Mutating a nanobody against ribosomal protein L18a

The surface the nanobody covers is made mostly of beta strands, with a little of a helix and a loop. It belongs to 50S ribosomal protein L18a from a Candidatus Lokiarchaeota archaeon, and the sequence here may be one domain of that protein. All structures and effects on binding below are computed, not measured.

Target: MPKSEVKVFRVSGEYMKNFQKHVFSKEKRALKEEDAVEDVISEITSIGLLRRKVKITEVKELSKKEITDLFIMQLIEDQ

Starting nanobody: QVQLQESGGGLVQAGGSLRLSCAASERLSSIDLAGWFRQGPGKEREFAAAIIIGTGRTYYADSVKGRFTISRDNDKNTVYLQMNSLKPDDTAVYYCAAEKSDDGIYSLSANSFNYWGQGTQVTVSS

In silico complex, binder last:
Amino acid sequence: MPKSEVKVFRVSGEYMKNFQKHVFSKEKRALKEEDAVEDVISEITSIGLLRRKVKITEVKELSKKEITDLFIMQLIEDQ
Amino acid sequence: QVQLQESGGGLVQAGGSLRLSCAASERLSSIDLAGWFRQGPGKEREFAAAIIIGTGRTYYADSVKGRFTISRDNDKNTVYLQMNSLKPDDTAVYYCAAEKSDDGIYSLSANSFNYWGQGTQVTVSS
Repeated sequence: MPKSEVKVFRVSGEYMKNFQKHVFSKEKRALKEEDAVEDVISEITSIGLLRRKVKITEVKELSKKEITDLFIMQLIEDQ
Repeated sequence: QVQLQESGGGLVQAGGSLRLSCAASERLSSIDLAGWFRQGPGKEREFAAAIIIGTGRTYYADSVKGRFTISRDNDKNTVYLQMNSLKPDDTAVYYCAAEKSDDGIYSLSANSFNYWGQGTQVTVSS
């Protein structure tokens, strides 16, 4: 890989807690898809949920127009 | 505070279609999840459909899957529910609802929705 380039990934998934379905879609800056997925799983499981209980349903590398996280948008615009 | 206003309810014969609209007082991009709940006669309010505004990803209750379609138009600050193949059991007051979340996690339980419309009646006659 020539020059490392920070990308933005959208990691979507679901889990059950207290008999309620929870859904998530989180955007993460990372060099690799697997790093973004691990970051999201670690964040979700920090509340005590077992990793095997988290189902990842989609991982997508985003173009700048697809990004919706305001903090990430501000970081990109400052460049 | 987000204010939501439903429209498009009415009387329709079984097998018919209706399109509900939910106008938001703010840009839809300030909302994370929008959805529709319904409450039939003598029943508790139940989840029907939801859409993540930013991604367009949709979720449906089993009872409406394949017949109802949720969508949004960010330019018009409006969320829609297209209801096809209506049945008498679909008779209910339909509520538009919205959720904001700081952590990007959303529950599809009514208790997690922060903002609610006043409801619109849908009546399906046999």

Residues are numbered sequentially along each chain, not by an antibody scheme. Mutations are always in the nanobody, whose binding loops are CDR1, CDR2 and CDR3. Each design is built on, and compared with, the best design so far. At first that is the starting nanobody, whose position on the target is too uncertain for contacts to be assigned.

1. Problem: S107G removes a small hydroxyl side chain from CDR3, where S107 has no known partner. What happens to predicted binding? Solution: It is weaker, and the mutation is dropped. The placement remains uncertain, so contacts offer no explanation. Glycine may make the loop too flexible or give up a useful polar group.

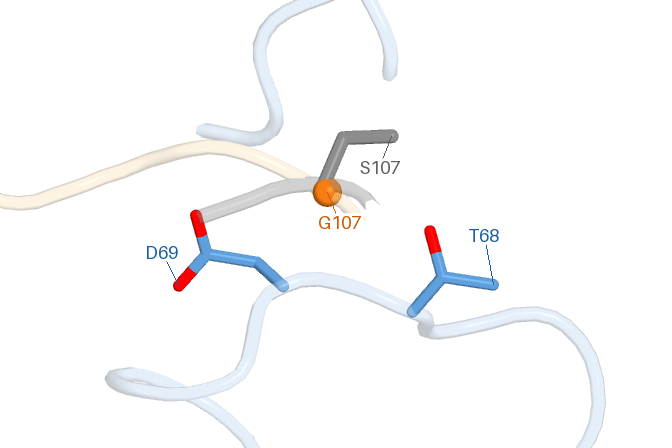
S107G near target T68 and D69, with the old binder laid onto the new pose; in close-ups the old side chain is gray, the new one orange and target residues blue. Only one of the repeated predictions is pictured each time, with dashes for its possible hydrogen bonds; some don't hold up in repeat predictions, and the text doesn't count them.

2. Problem: T55W puts a large aromatic ring in CDR2, replacing a threonine with no assigned contacts. How does the design fare? Solution: It is predicted to bind more weakly and is set aside. No reliable pose emerges, though one possibility is that tryptophan is too bulky here.

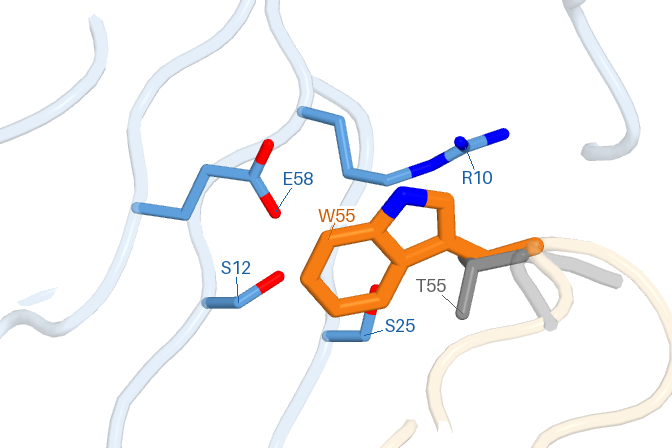
T55W with target R10, S12, S25 and E58.

3. Problem: D103T exchanges an acidic CDR3 residue, its partners unknown, for a neutral, branched one. What is the effect? Solution: Predicted binding is about the same, so D103 stays. The pose is still unsettled, but the result suggests that this charge matters little.

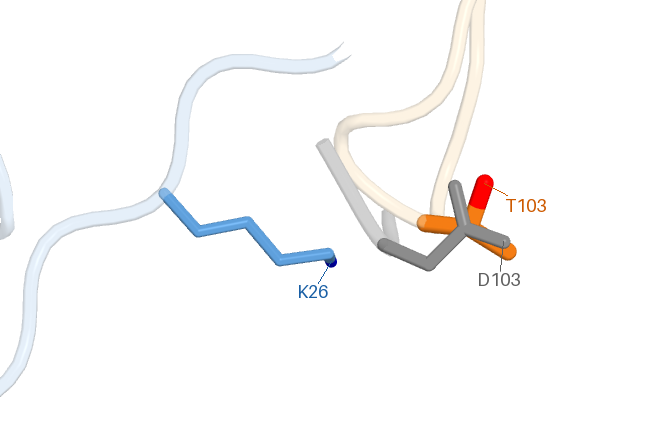
D103T with target K26.

4. Problem: T55A trims the CDR2 threonine, whose contacts are undefined, to a methyl group. How does this compare with the start? Solution: Predicted binding hardly changes, and T55 is retained. There is again no dependable pose. With alanine tolerated and tryptophan disfavored, excess size seems the greater risk here.

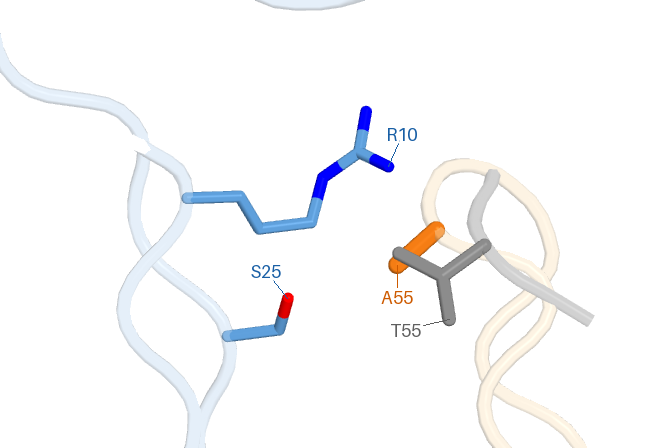
T55A with target R10 and S25.

5. Problem: Y59V replaces a CDR2 tyrosine of undetermined contacts with a short aliphatic residue. What follows? Solution: The mutation is predicted to weaken binding and is discarded. The ring or its hydroxyl may be useful, but the placement is too doubtful to say how.

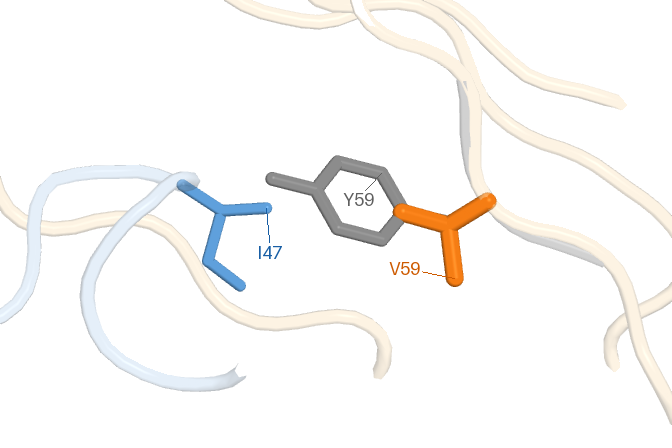
Y59V near target I47, with the old binder laid onto the new pose.

6. Problem: I105E puts a negative charge in place of a hydrophobic CDR3 residue with no established partner. What is predicted? Solution: The design is predicted to bind more weakly, so I105 remains. No contacts can be trusted, but glutamate would be a poor substitute if this side chain needs to be buried.

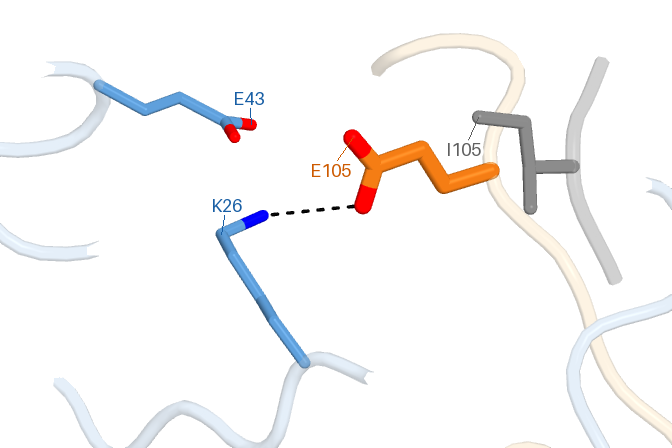
I105E near target K26 and E43, with the old binder laid onto the new pose.

7. Problem: I105L keeps the size and hydrophobicity of that same unplaced isoleucine while moving its branch point. How does it do? Solution: Predicted binding is weaker here too, and leucine is not adopted. The pose stays uncertain. Since both replacements lose ground, isoleucine's particular shape probably counts as well as its greasiness.

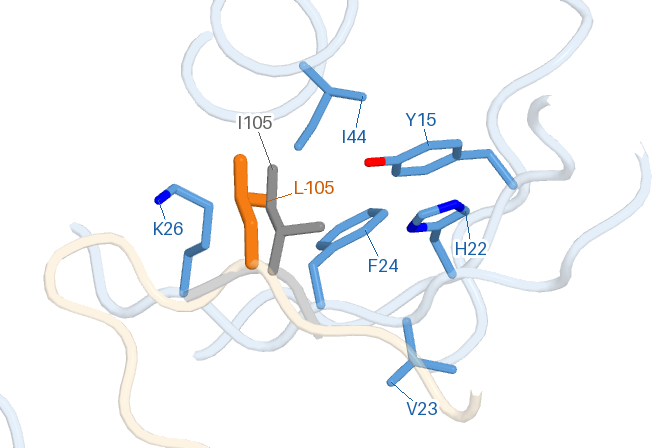
I105L with target Y15, H22, V23, F24, K26 and I44.

8. Problem: G104I adds a branched side chain to a CDR3 glycine with no assigned contacts. What does that do? Solution: It is predicted to weaken binding, and G104 is kept. Without a reliable pose the cause is open, though the loop may need a backbone shape that glycine adopts easily.

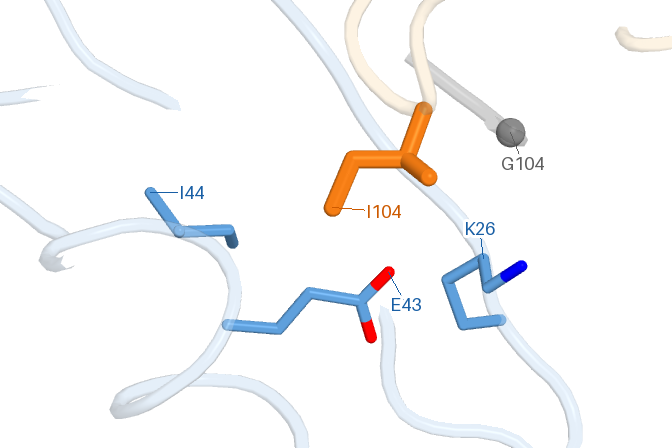
G104I with target K26, E43 and I44.

9. Problem: D103N turns the CDR3 aspartate, still without a known partner, into its neutral amide. How does predicted binding respond? Solution: It is essentially unchanged, and the starting nanobody remains the best design so far. N103 is modelled with a hydrogen bond from its backbone to target K26. Such a bond needs no particular side chain, which could explain why threonine is also tolerated.

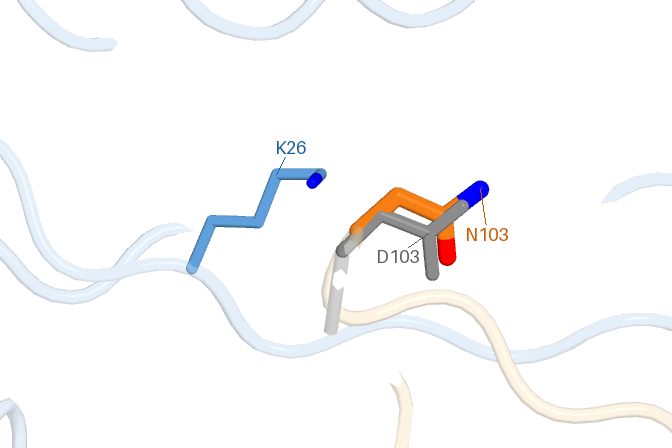
D103N with target K26.

10. Problem: R57A removes a long, positively charged side chain from CDR2, where its contacts cannot be assigned. What is the result? Solution: The design is predicted to bind more tightly and becomes the best design so far. It has a credible pose, in which A57 only grazes target S25. Alanine adds so little contact that the gain probably comes from removing an arginine whose bulk or charge hinders docking.

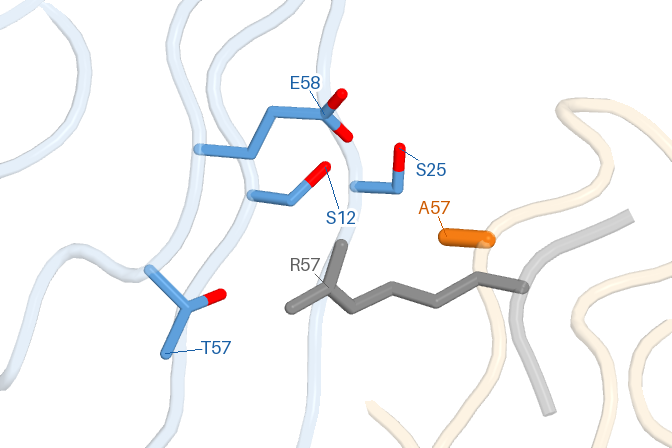
R57A with target S12, S25, T57 and E58.

11. Problem: In the R57A design, CDR2 residue I52 rests against target F24. What does I52V, shorter by one carbon, do? Solution: Predicted binding is weaker, so I52 stays. The pose becomes uncertain again, suggesting that the full reach of isoleucine helps seat CDR2 against the strand.

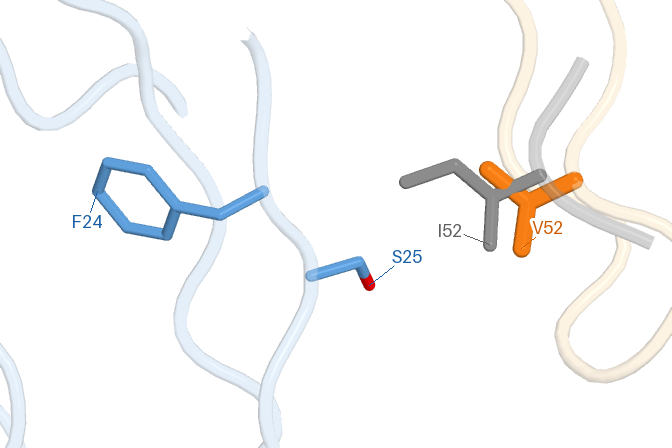
I52V with target F24 and S25.

12. Problem: D103N is now made in the R57A design, where the backbone of D103 hydrogen-bonds to target K26. How does it fare in this setting? Solution: Predicted binding is much as before, and the mutation is not carried forward. N103 makes the same bond, consistent with a position that works through its main chain.

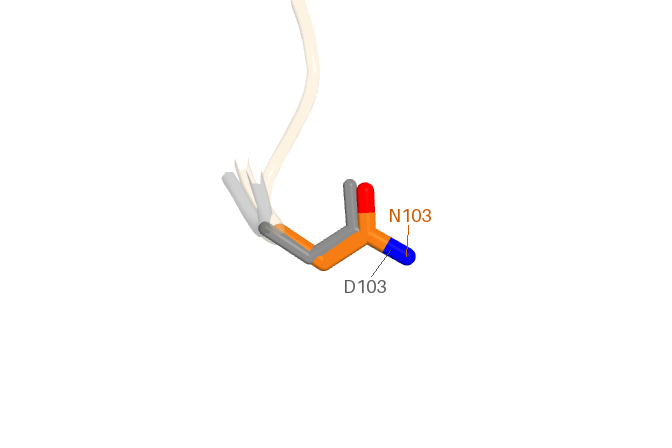
D103N, with no target residue close enough to be drawn.

13. Problem: G54 in CDR2 just brushes target T68. What happens when G54R gives it a long, charged side chain? Solution: The mutation is predicted to strengthen binding and joins R57A in the best design so far. R54 lies against target T68 and hydrogen-bonds to it, while nanobody S107 gains a hydrogen bond to target Q20. Arginine appears to span a gap to the target's loop and may steady the whole interface.

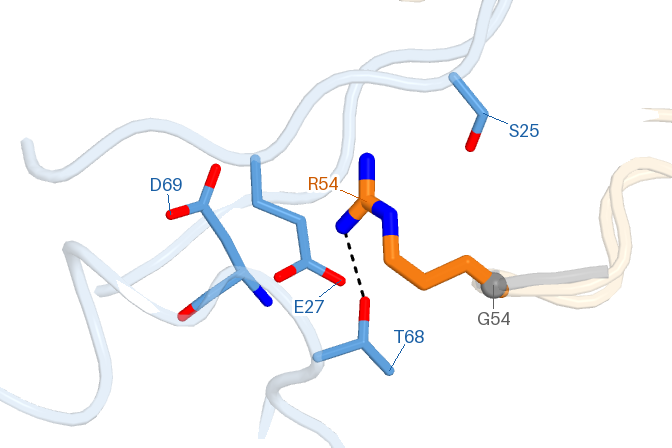
G54R with target S25, E27, T68 and D69.

14. Problem: R54 both contacts and hydrogen-bonds to target T68. What comes of R54K, which offers the same charge on a different end group? Solution: This design is predicted to bind more weakly, and R54 is retained. K54 still lies against target T68, but the hydrogen bond is gone. The reach and bonding geometry of arginine's guanidinium group seem to supply something that charge alone does not.

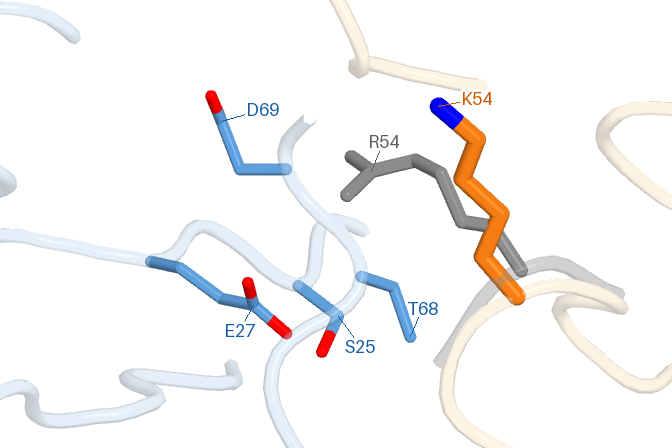
R54K with target S25, E27, T68 and D69.

15. Problem: S107 in CDR3 hydrogen-bonds to target Q20 and sits against target H22. How does S107N, with its larger amide, compare? Solution: Predicted binding is stronger, so S107N is added to the best design so far. N107 keeps the hydrogen bond and now nestles against both target residues. A polar side chain that fills more of this space seems favored, which also fits the earlier loss with glycine.

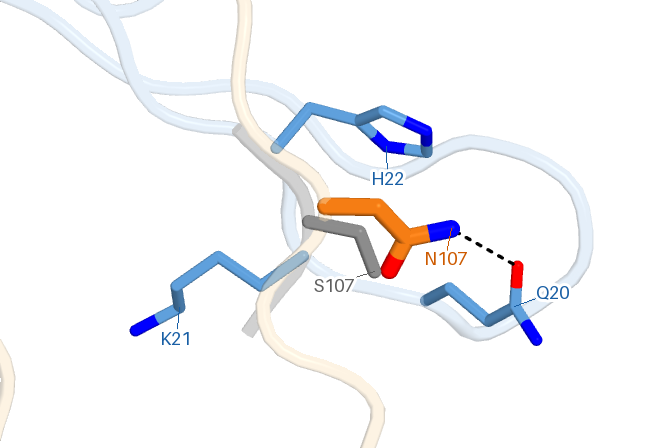
S107N with target Q20, K21 and H22.

16. Problem: Y59 in CDR2 leans on target V23 and hydrogen-bonds to the backbone of target F24. What is the effect of the smaller, polar Y59N? Solution: The design is predicted to bind far more weakly and is discarded. It no longer has a dependable pose. Tyrosine probably matters because its ring covers the valine while holding a hydroxyl out to the strand, and neither asparagine nor the earlier valine can do both.

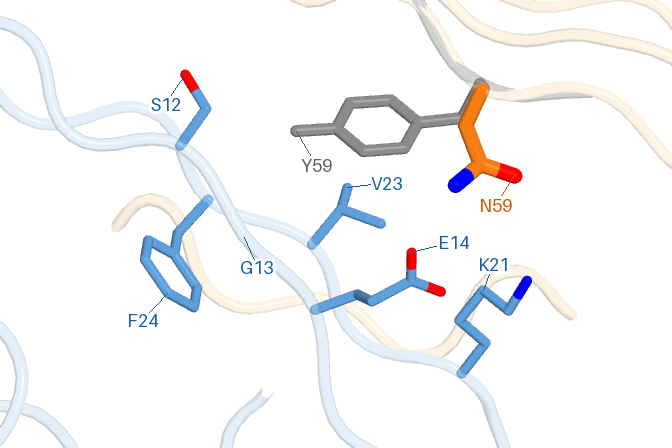
Y59N laid onto the earlier design's pose, with target S12, G13, E14, K21, V23 and F24.

17. Problem: S109 in CDR3 sits against target Q20. What does S109H, which introduces an imidazole ring, do? Solution: It is predicted to weaken binding, and S109 stays. The nanobody docks differently, with H109 against target R10 and S25. The ring may not fit where serine does, and the alternative arrangement apparently fails to compensate.

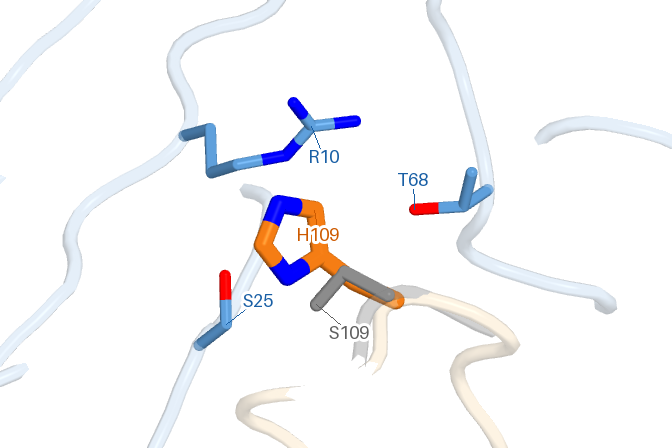
S109H near target R10, S25 and T68, with the old binder laid onto the new pose.

18. Problem: D32 in CDR1 has no consistent contact with the target. What happens when D32G removes its acidic side chain? Solution: The design is predicted to bind more tightly, and the mutation is kept. G32 has no lasting contact either, so contacts do not explain the gain. An indirect effect on loop shape or charge is possible.

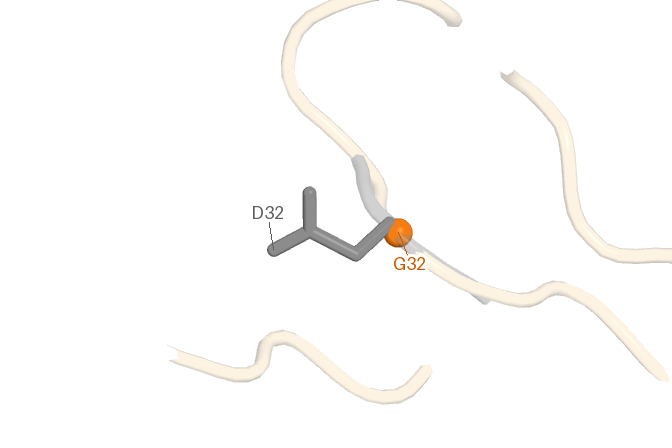
D32G, with no target residue close enough to be drawn.

The best design overall is D32G+G54R+R57A+S107N. Its predicted binding is far stronger than that of the start, and its interface is modelled with confidence.

Final nanobody: QVQLQESGGGLVQAGGSLRLSCAASERLSSIGLAGWFRQGPGKEREFAAAIIIRTGATYYADSVKGRFTISRDNDKNTVYLQMNSLKPDDTAVYYCAAEKSDDGIYNLSANSFNYWGQGTQVTVSS

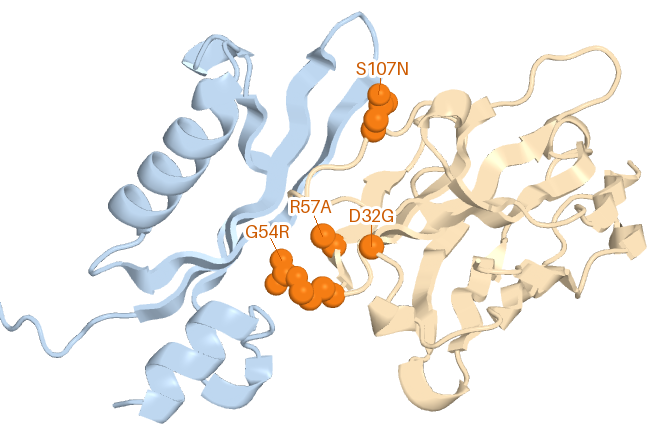
The whole final complex, with the target pale blue, the nanobody pale orange and the side chains that differ from the start as orange spheres.

The predictions favor a binder that follows the target's strand from Q20 to E27. In CDR3, Y106 and L108 pair backbone to backbone with target V23 and K21, respectively, and L108 also rests against both. These two positions are not varied here, so their side-chain preferences are unknown. Isoleucine is preferred at 105, where it meets target Y15, H22 and I44. Asparagine suits 107, hydrogen-bonding to target Q20 and H22, and a small serine suits 109. Position 103 bonds to target K26 through its backbone and tolerates the polar replacements tried.

In CDR2, the predictions favor tyrosine at 59 for target V23 and F24, and isoleucine at 52 against target F24 and S25. Arginine is preferred at 54, where in the final model it hydrogen-bonds to target T68 and the backbone of target S25, and forms a salt bridge with target E27. T55 contacts and hydrogen-bonds to target R10 and S25, although alanine does about as well in the starting design. Alanine at 57 and glycine at 32 and 104 are favored over the larger residues compared with them.

The predictions argue against arginine at 57, bulky rings at 55 or 109, shorter side chains at 52 or 59, and glycine at 107. Even conservative swaps, lysine at 54 or leucine at 105, are predicted to weaken binding, which suggests that this surface asks for a particular shape as well as suitable chemistry.